The target was the HTH-type transcriptional repressor CzrA from Bacillota.

Target sequence: MEKTKDKEVCIGHFAKKDLLNDISESLKSENGLDLLSKIFKAMGDGSRLKIIYILSKSPLCVCDIAQLLNMDQSLVSHHLRTLRNLNLVKFKRHGKQIVYSLDDKHVLDLLVEGLEHTAHL

Starting minibinder sequence: PEFSDEELDLLWLYYYEIQLVEQAEARIRQGGAPPSPEYLAALEEMREELEEWRRTPRFREFLAEINQ

In silico complex, binder last:
Amino acid sequence: MEKTKDKEVCIGHFAKKDLLNDISESLKSENGLDLLSKIFKAMGDGSRLKIIYILSKSPLCVCDIAQLLNMDQSLVSHHLRTLRNLNLVKFKRHGKQIVYSLDDKHVLDLLVEGLEHTAHL
Amino acid sequence: PEFSDEELDLLWLYYYEIQLVEQAEARIRQGGAPPSPEYLAALEEMREELEEWRRTPRFREFLAEINQ
Repeated sequence: MEKTKDKEVCIGHFAKKDLLNDISESLKSENGLDLLSKIFKAMGDGSRLKIIYILSKSPLCVCDIAQLLNMDQSLVSHHLRTLRNLNLVKFKRHGKQIVYSLDDKHVLDLLVEGLEHTAHL
Repeated sequence: PEFSDEELDLLWLYYYEIQLVEQAEARIRQGGAPPSPEYLAALEEMREELEEWRRTPRFREFLAEINQ
């Protein structure tokens, strides 16, 4: 039997056609991937990821975050606005003070799973 | 004028953010070491985003109230 030289990369499908069609329909119906991509891009910034990390330990104001990260408060506020617009952090007002926290448990779970993955590398 | 808790949350947040941007821009105008291009871009982006909010009638009412 003669081997096909130009088919080294792909010699046929691994998956059956019905499965590929099901996957294609699932992809077409998934509306969350664009937003998830934006979330990963926002979390991929080193400063923003550090902000998410310290907020996973305690709610903090801009002054607290700026001190912990040795960053200018206006830059911290800029990052927090980016994160808030993507629902990765939230704020609560205490009188005139603004205190930030992670938006929900899903954000914490993303951070924790990512760190667990890096610990196995 | 009376402000709801939800309104006060956003009004105080934007007020604080505006103050931080203005203070940073003032420090830059006073001189010293020039800030990085990345820092300047972040300030400009933030100022542009806040400018629409700064001009809303409700935020202007808030400013008048707290400055009295």

All structures and binding outcomes below are computed predictions, not measurements.

## Trial 1

The predicted interface of E17R/L43W was far worse than that of the parent sequence, here the starting design. Glu17, on binder helix 1, had formed salt bridges with target Arg81 and Arg84, while Leu43, on helix 2, only grazed target Ser74. The variant could not be placed reliably, plausibly because the new arginine was repelled by those two.

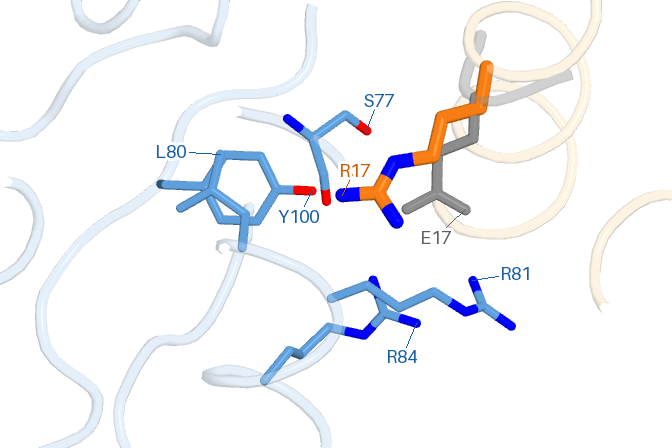
E17R overlaid on the parent pose, with the old side chain in gray, the new one in orange and target residues, including Arg81 and Arg84, in blue. Each close-up shows one of several predicted models, with close polar atoms joined by dashes; some don't hold up in repeat predictions, and the text doesn't count them.

## Trial 2

With L20E/L43A, binding was predicted to be poorer. Binder Glu20 kept the leucine's packing against target Gln73 and Ser74 and added a hydrogen bond to Ser77, while Ala43 made no lasting contact. Binder Tyr39 lost its hydrogen bond to target Asp72. Partly burying a carboxylate may have cost more than the new bond returned.

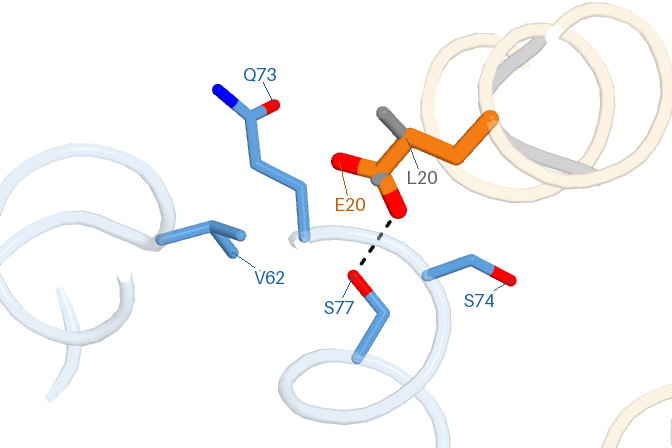
L20E beside target Gln73, Ser74 and Ser77.

## Trial 3

The affinity of L8I/Y14R was estimated to be lower than that of the parent sequence. On binder helix 1, Ile8 lost most of the leucine's contact with target Arg93, and Asp5 lost its salt bridge to that residue. Binder Arg14 brought a positive charge close to target Arg81 and Arg84, probably adding repulsion where tyrosine had hardly interacted.

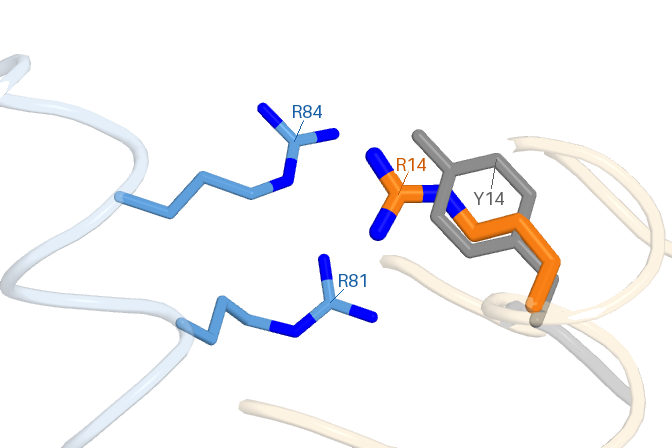
Y14R near target Arg81 and Arg84.

## Trial 4

The modelled interface of L10V/E17V ranked far below that of the parent sequence. Binder Leu10 had rested against target Phe91, and Glu17 had paired with target Arg81 and Arg84. No dependable binding mode emerged, perhaps because valine offers neither the reach of leucine nor the charge of glutamate.

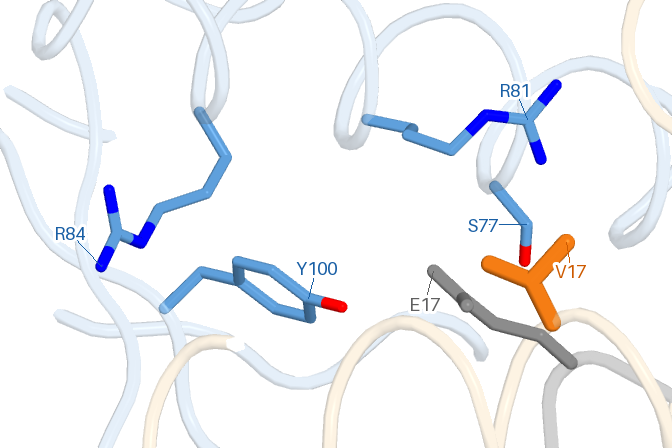
E17V with target Ser77, Arg81 and Arg84.

## Trial 5

Introducing L8E/E17Q was expected to weaken binding. Binder Glu8 turned a packing contact with target Arg93 into a salt bridge, but binder Asp5 lost its own. At binder position 17, two salt bridges gave way to a hydrogen bond with target Arg81, suggesting that a similarly sized amide could not replace the charge.

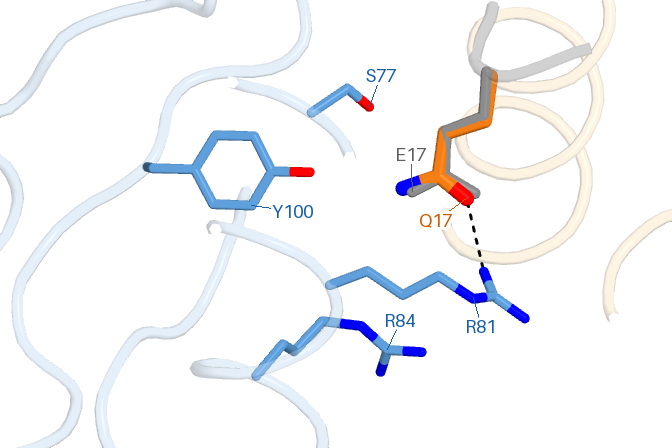
E17Q facing target Arg81 and Arg84.

## Trial 6

The D5E/M46T variant had a higher estimated affinity and became the parent sequence. Binder Glu5 retained the salt bridge to target Arg93 with a longer side chain. On binder helix 2, Thr46 hydrogen-bonded to target His78, replacing methionine's packing against Ser77 and His78. The backbone of binder Ala42 also bonded to His78, and binder Leu50 met target Arg81, although Leu8 drew away from target Arg93. Either mutation could have supplied the gain.

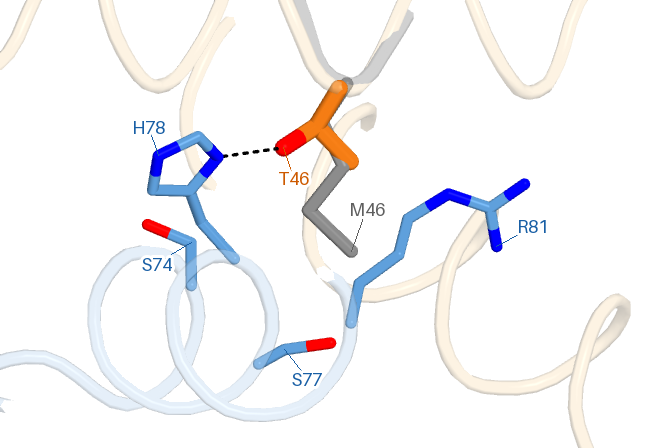
M46T beside target Ser77, His78 and Arg81.

## Trial 7

For L13V/L50K, the computed interface was much worse than that of the parent sequence. Binder Leu13 had nestled among target Arg84, Phe91 and Ile98, and Leu50 had lain against target Arg81. The variant's placement was uncertain, but valine may have underfilled the first site while lysine met a like charge at the second.

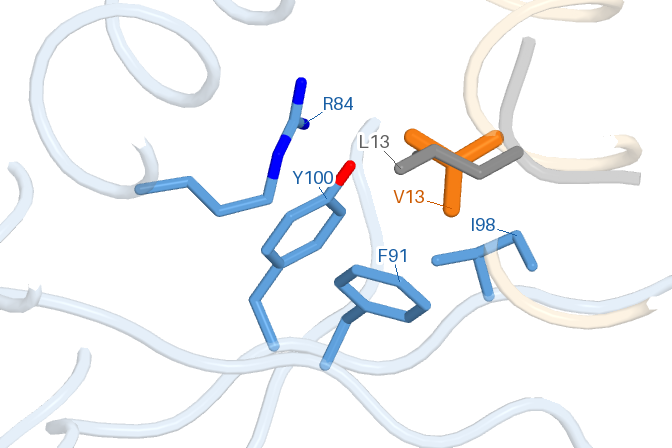
L13V among target Arg84, Phe91 and Ile98.

## Trial 8

With L10F/E45A, predicted binding was comparable, and the parent sequence was kept. Binder Phe10 contacted target Phe91 as leucine had, suggesting room for a ring. Ala45, on binder helix 2, gave up most of the glutamate's packing against target His78.

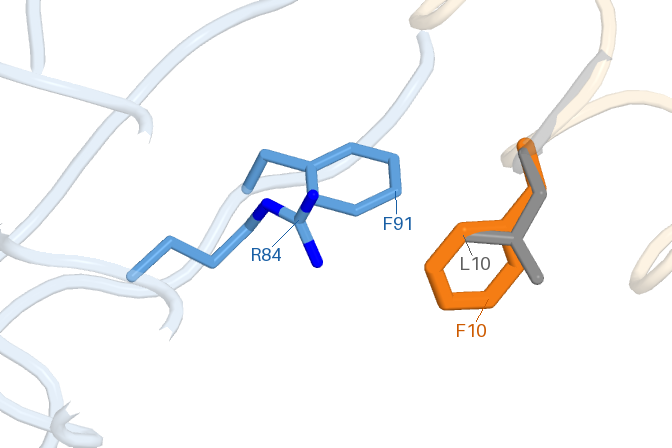
L10F next to target Arg84 and Phe91.

## Trial 9

The affinity of D9E/E45N was estimated to be far below that of the parent sequence. Binder Glu9 stayed against target Phe91, but its salt bridge moved from target Arg93 to Lys92, and it hydrogen-bonded to the Arg93 backbone. Binder Asn45 scarcely reached target His78, and Leu50 left target Arg81. The shorter aspartate may suit Arg93 better, though the loosening along helix 2 could also have contributed.

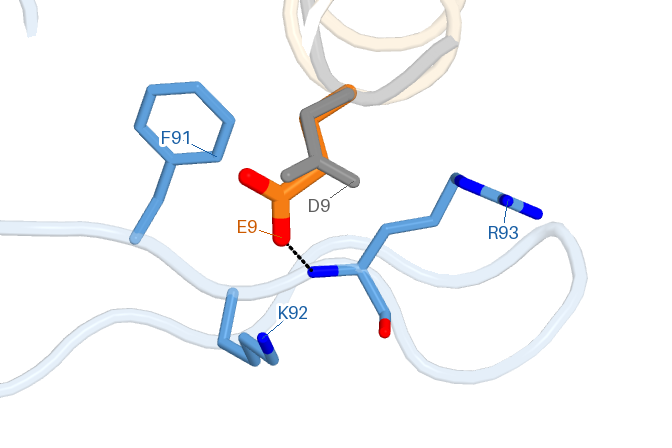
D9E alongside target Phe91, Lys92 and Arg93.

## Trial 10

The predicted interface of E17T/E45Q was worse than that of the parent sequence. Binder Gln45 preserved the packing against target His78, but the short, neutral Thr17 lost the salt bridge to target Arg81, the likelier cause. Binder Leu13 and Leu50 also lost contact with target Arg84 and Arg81, respectively.

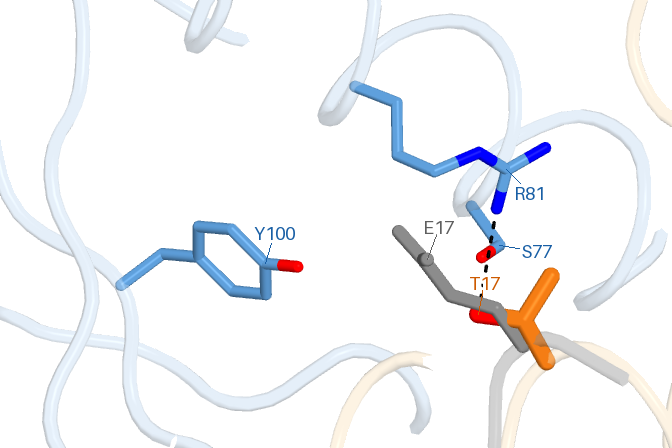
E17T with target Ser77, Arg81 and Tyr100.

## Trial 11

With L10Y/Y16E, binding was predicted to improve, and both mutations were carried forward. Binder Tyr10 maintained the contact with target Phe91. Binder Tyr16 had leaned on target Lys96 and hydrogen-bonded to its backbone, whereas Glu16 lay against target Ile98. Aromatic packing or an extra acid near this basic surface may have helped, but the contacts did not clearly explain the gain.

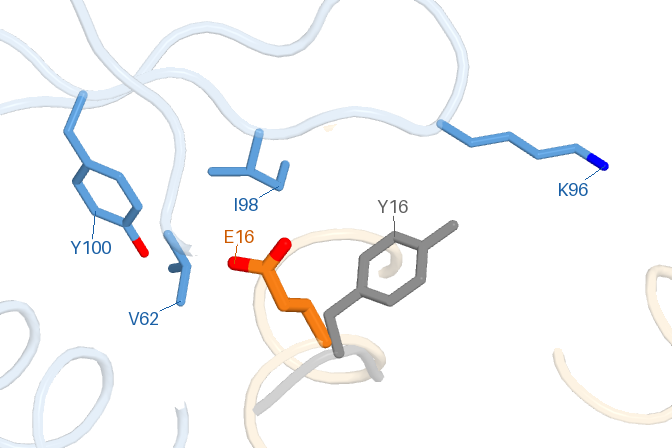
Y16E near target Lys96 and Ile98.

## Trial 12

The E5D/A24K variant had a lower estimated affinity than the parent sequence. Binder Asp5 still paired with target Arg93. Binder Lys24, replacing an alanine that skimmed target Ser74, formed a salt bridge with target Asp72. However, binder Tyr39 lost its hydrogen bonds to Asp72 and Ser74, so the lysine may have competed for an occupied site.

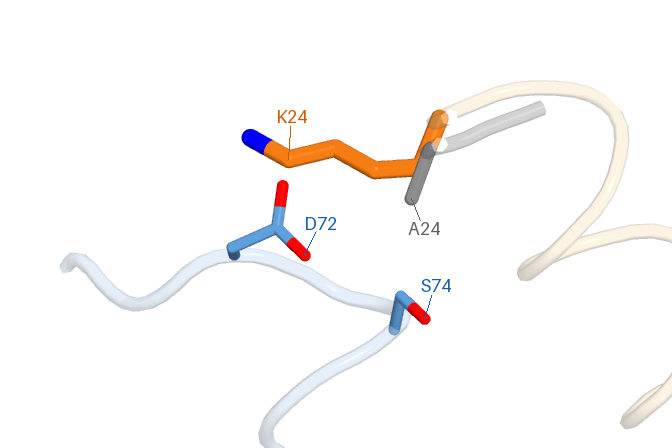
A24K beside target Asp72 and Ser74.

## Trial 13

The modelled interface of Y39L/E49A was better, and this variant became the parent sequence. Binder Leu39 stayed against target Asp72 without the tyrosine's hydrogen bonds, and Ala49 gave up a salt bridge to target Arg81. Binder Glu45 gained a hydrogen bond to target His78 as Ala42 lost one, and binder Glu38 settled against target Leu75, near the like-charged Asp45. These exchanges did not readily account for the improvement, although helix 2 may have seated more comfortably.

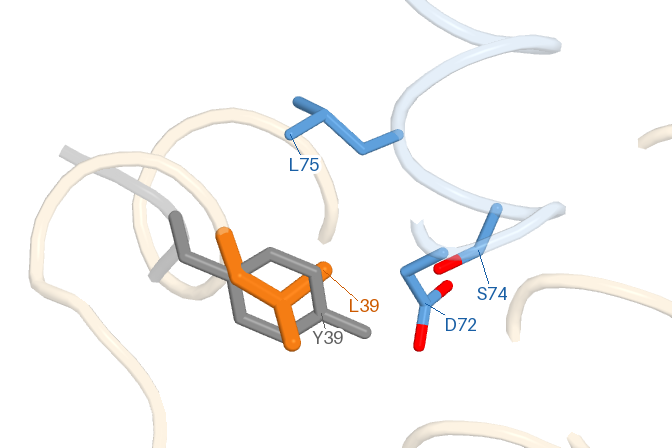
Y39L with target Asp72, Ser74 and Leu75.

## Trial 14

Introducing E17N/E45Y was expected to make binding much poorer. Binder Asn17 exchanged the salt bridge with target Arg81 for a hydrogen bond to Ser77. Binder Tyr45 still touched target His78 but lacked the glutamate's hydrogen bond. Removing both acids probably weakened the hold of each helix on the target.

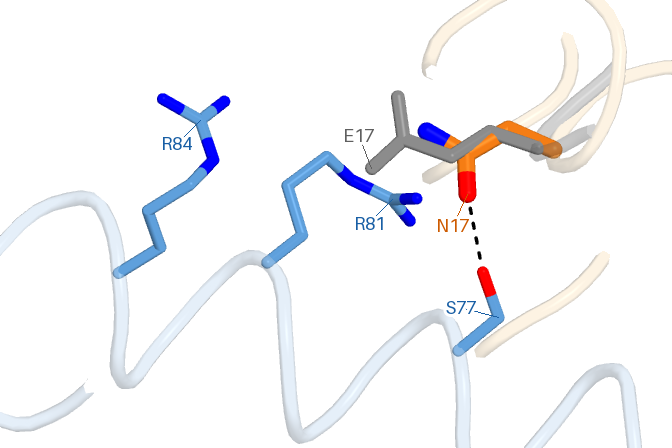
E17N facing target Ser77, Arg81 and Arg84.

## Trial 15

The affinity of A33P/T46M was estimated to be close to that of the parent sequence, which was retained. Binder loop position 33 made no persistent target contact with either side chain. Binder Met46 traded the hydrogen bond to target His78 for packing against Ser77, His78 and Arg81, and binder Glu17 regained its salt bridge to target Arg84. Broader packing apparently could stand in for the polar contact.

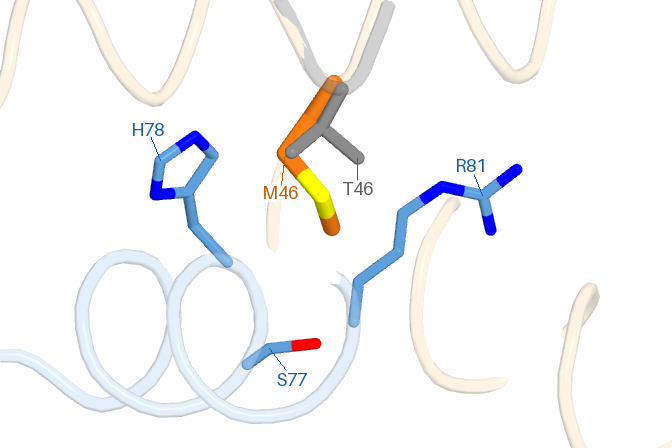
T46M against target Ser77, His78 and Arg81.

## Trial 16

The computed interface of L8G/Y14M ranked below that of the parent sequence. Binder Leu8 had again been resting against target Arg93; Gly8 largely lost that contact, and binder Glu5 lost its salt bridge there. Binder Met14, like the tyrosine, only brushed target Arg84. Glycine may also have loosened the start of helix 1.

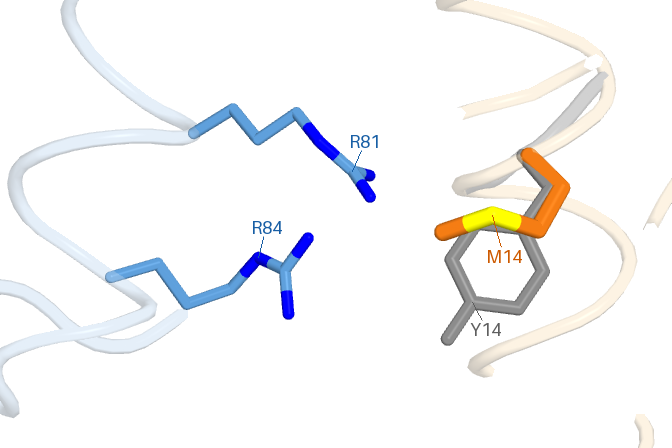
Y14M near target Arg81 and Arg84.

## Trial 17

With E16Y/T46I, binding was predicted to be far poorer, and no reliable complex was obtained. Binder Glu16 had contacted target Ile98, and Thr46 had hydrogen-bonded to target His78. Because methionine was tolerated at position 46, losing that bond seemed an insufficient explanation. Isoleucine's branched bulk may have fitted badly, or the return of Tyr16 may have contributed.

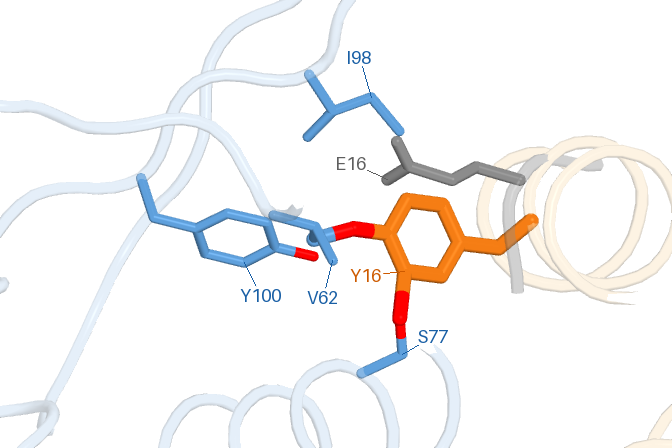
E16Y among target Val62, Ile98 and Tyr100.

## Trial 18

The estimated affinity of E38R/L50Q was lower than that of the parent sequence. Binder Arg38 converted an unfavorable charge pairing with target Asp45 into a salt bridge, but approached target Arg48 and lost the packing against Leu75. Binder Gln50 abandoned the leucine's contact with target Arg81. Together these costs presumably outweighed the new attraction.

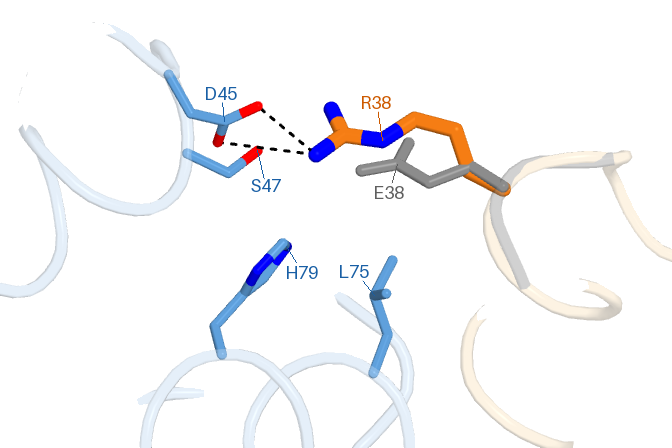
E38R with target Asp45 and Leu75.

## Trial 19

The predicted interface of E5Y/Y10Q was worse than that of the parent sequence. Binder Tyr5 could not keep the salt bridge to target Arg93, and Gln10 made little of the tyrosine's contact with target Phe91. A restored salt bridge between binder Glu17 and target Arg84 apparently did not compensate.

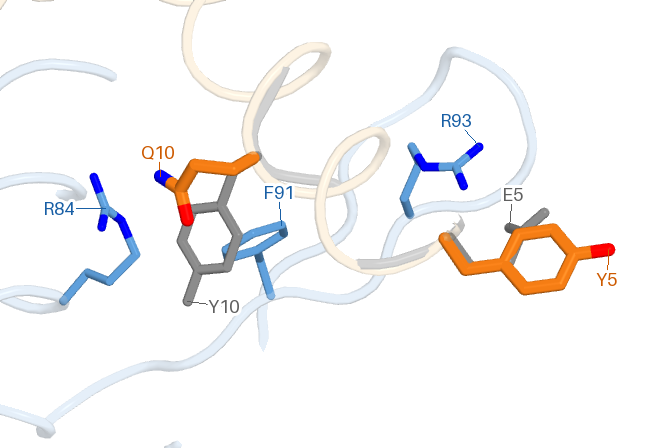
Y10Q and E5Y beside target Arg84, Phe91 and Arg93.

## Final design and target preferences

The best design came from trial 13, carried D5E/L10Y/Y16E/Y39L/M46T/E49A, and ranked far above the starting design, with a confidently predicted interface.

Final sequence: PEFSEEELDYLWLYYEEIQLVEQAEARIRQGGAPPSPELLAALEETREALEEWRRTPRFREFLAEINQ

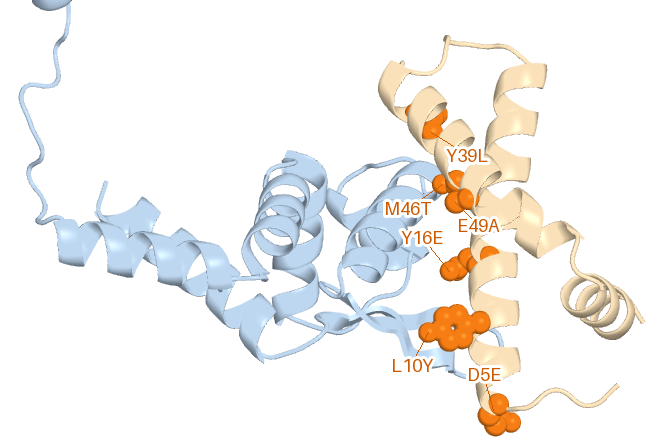
The final complex, with the target in pale blue, the binder in pale orange and side chains that differ from the start as orange spheres.

The predictions favored acids facing the target's arginines, with nonpolar packing alongside, although paired mutations left each position's role an inference. On binder helix 1, Glu17 paired with target Arg81, and every variant replacing it fared worse. Binder Glu5 and Asp9 held target Arg93, supported by Leu8 and Trp12. Target Phe91 suited leucine or an aromatic ring at binder position 10 and leucine at 13, while binder Glu16 lay against target Ile98 and Leu20 covered target Gln73 and Ser74.

Target Asp72 was met by binder Arg27 and Leu39. On binder helix 2, the models favored Glu45 and either threonine or methionine at position 46 against target His78, and Leu50 against target Arg81. They disfavored positive charges near target Arg81 and Arg84, smaller side chains at binder positions 8 and 13, and new salt bridges or hydrogen bonds that merely displaced the acid–arginine pairs.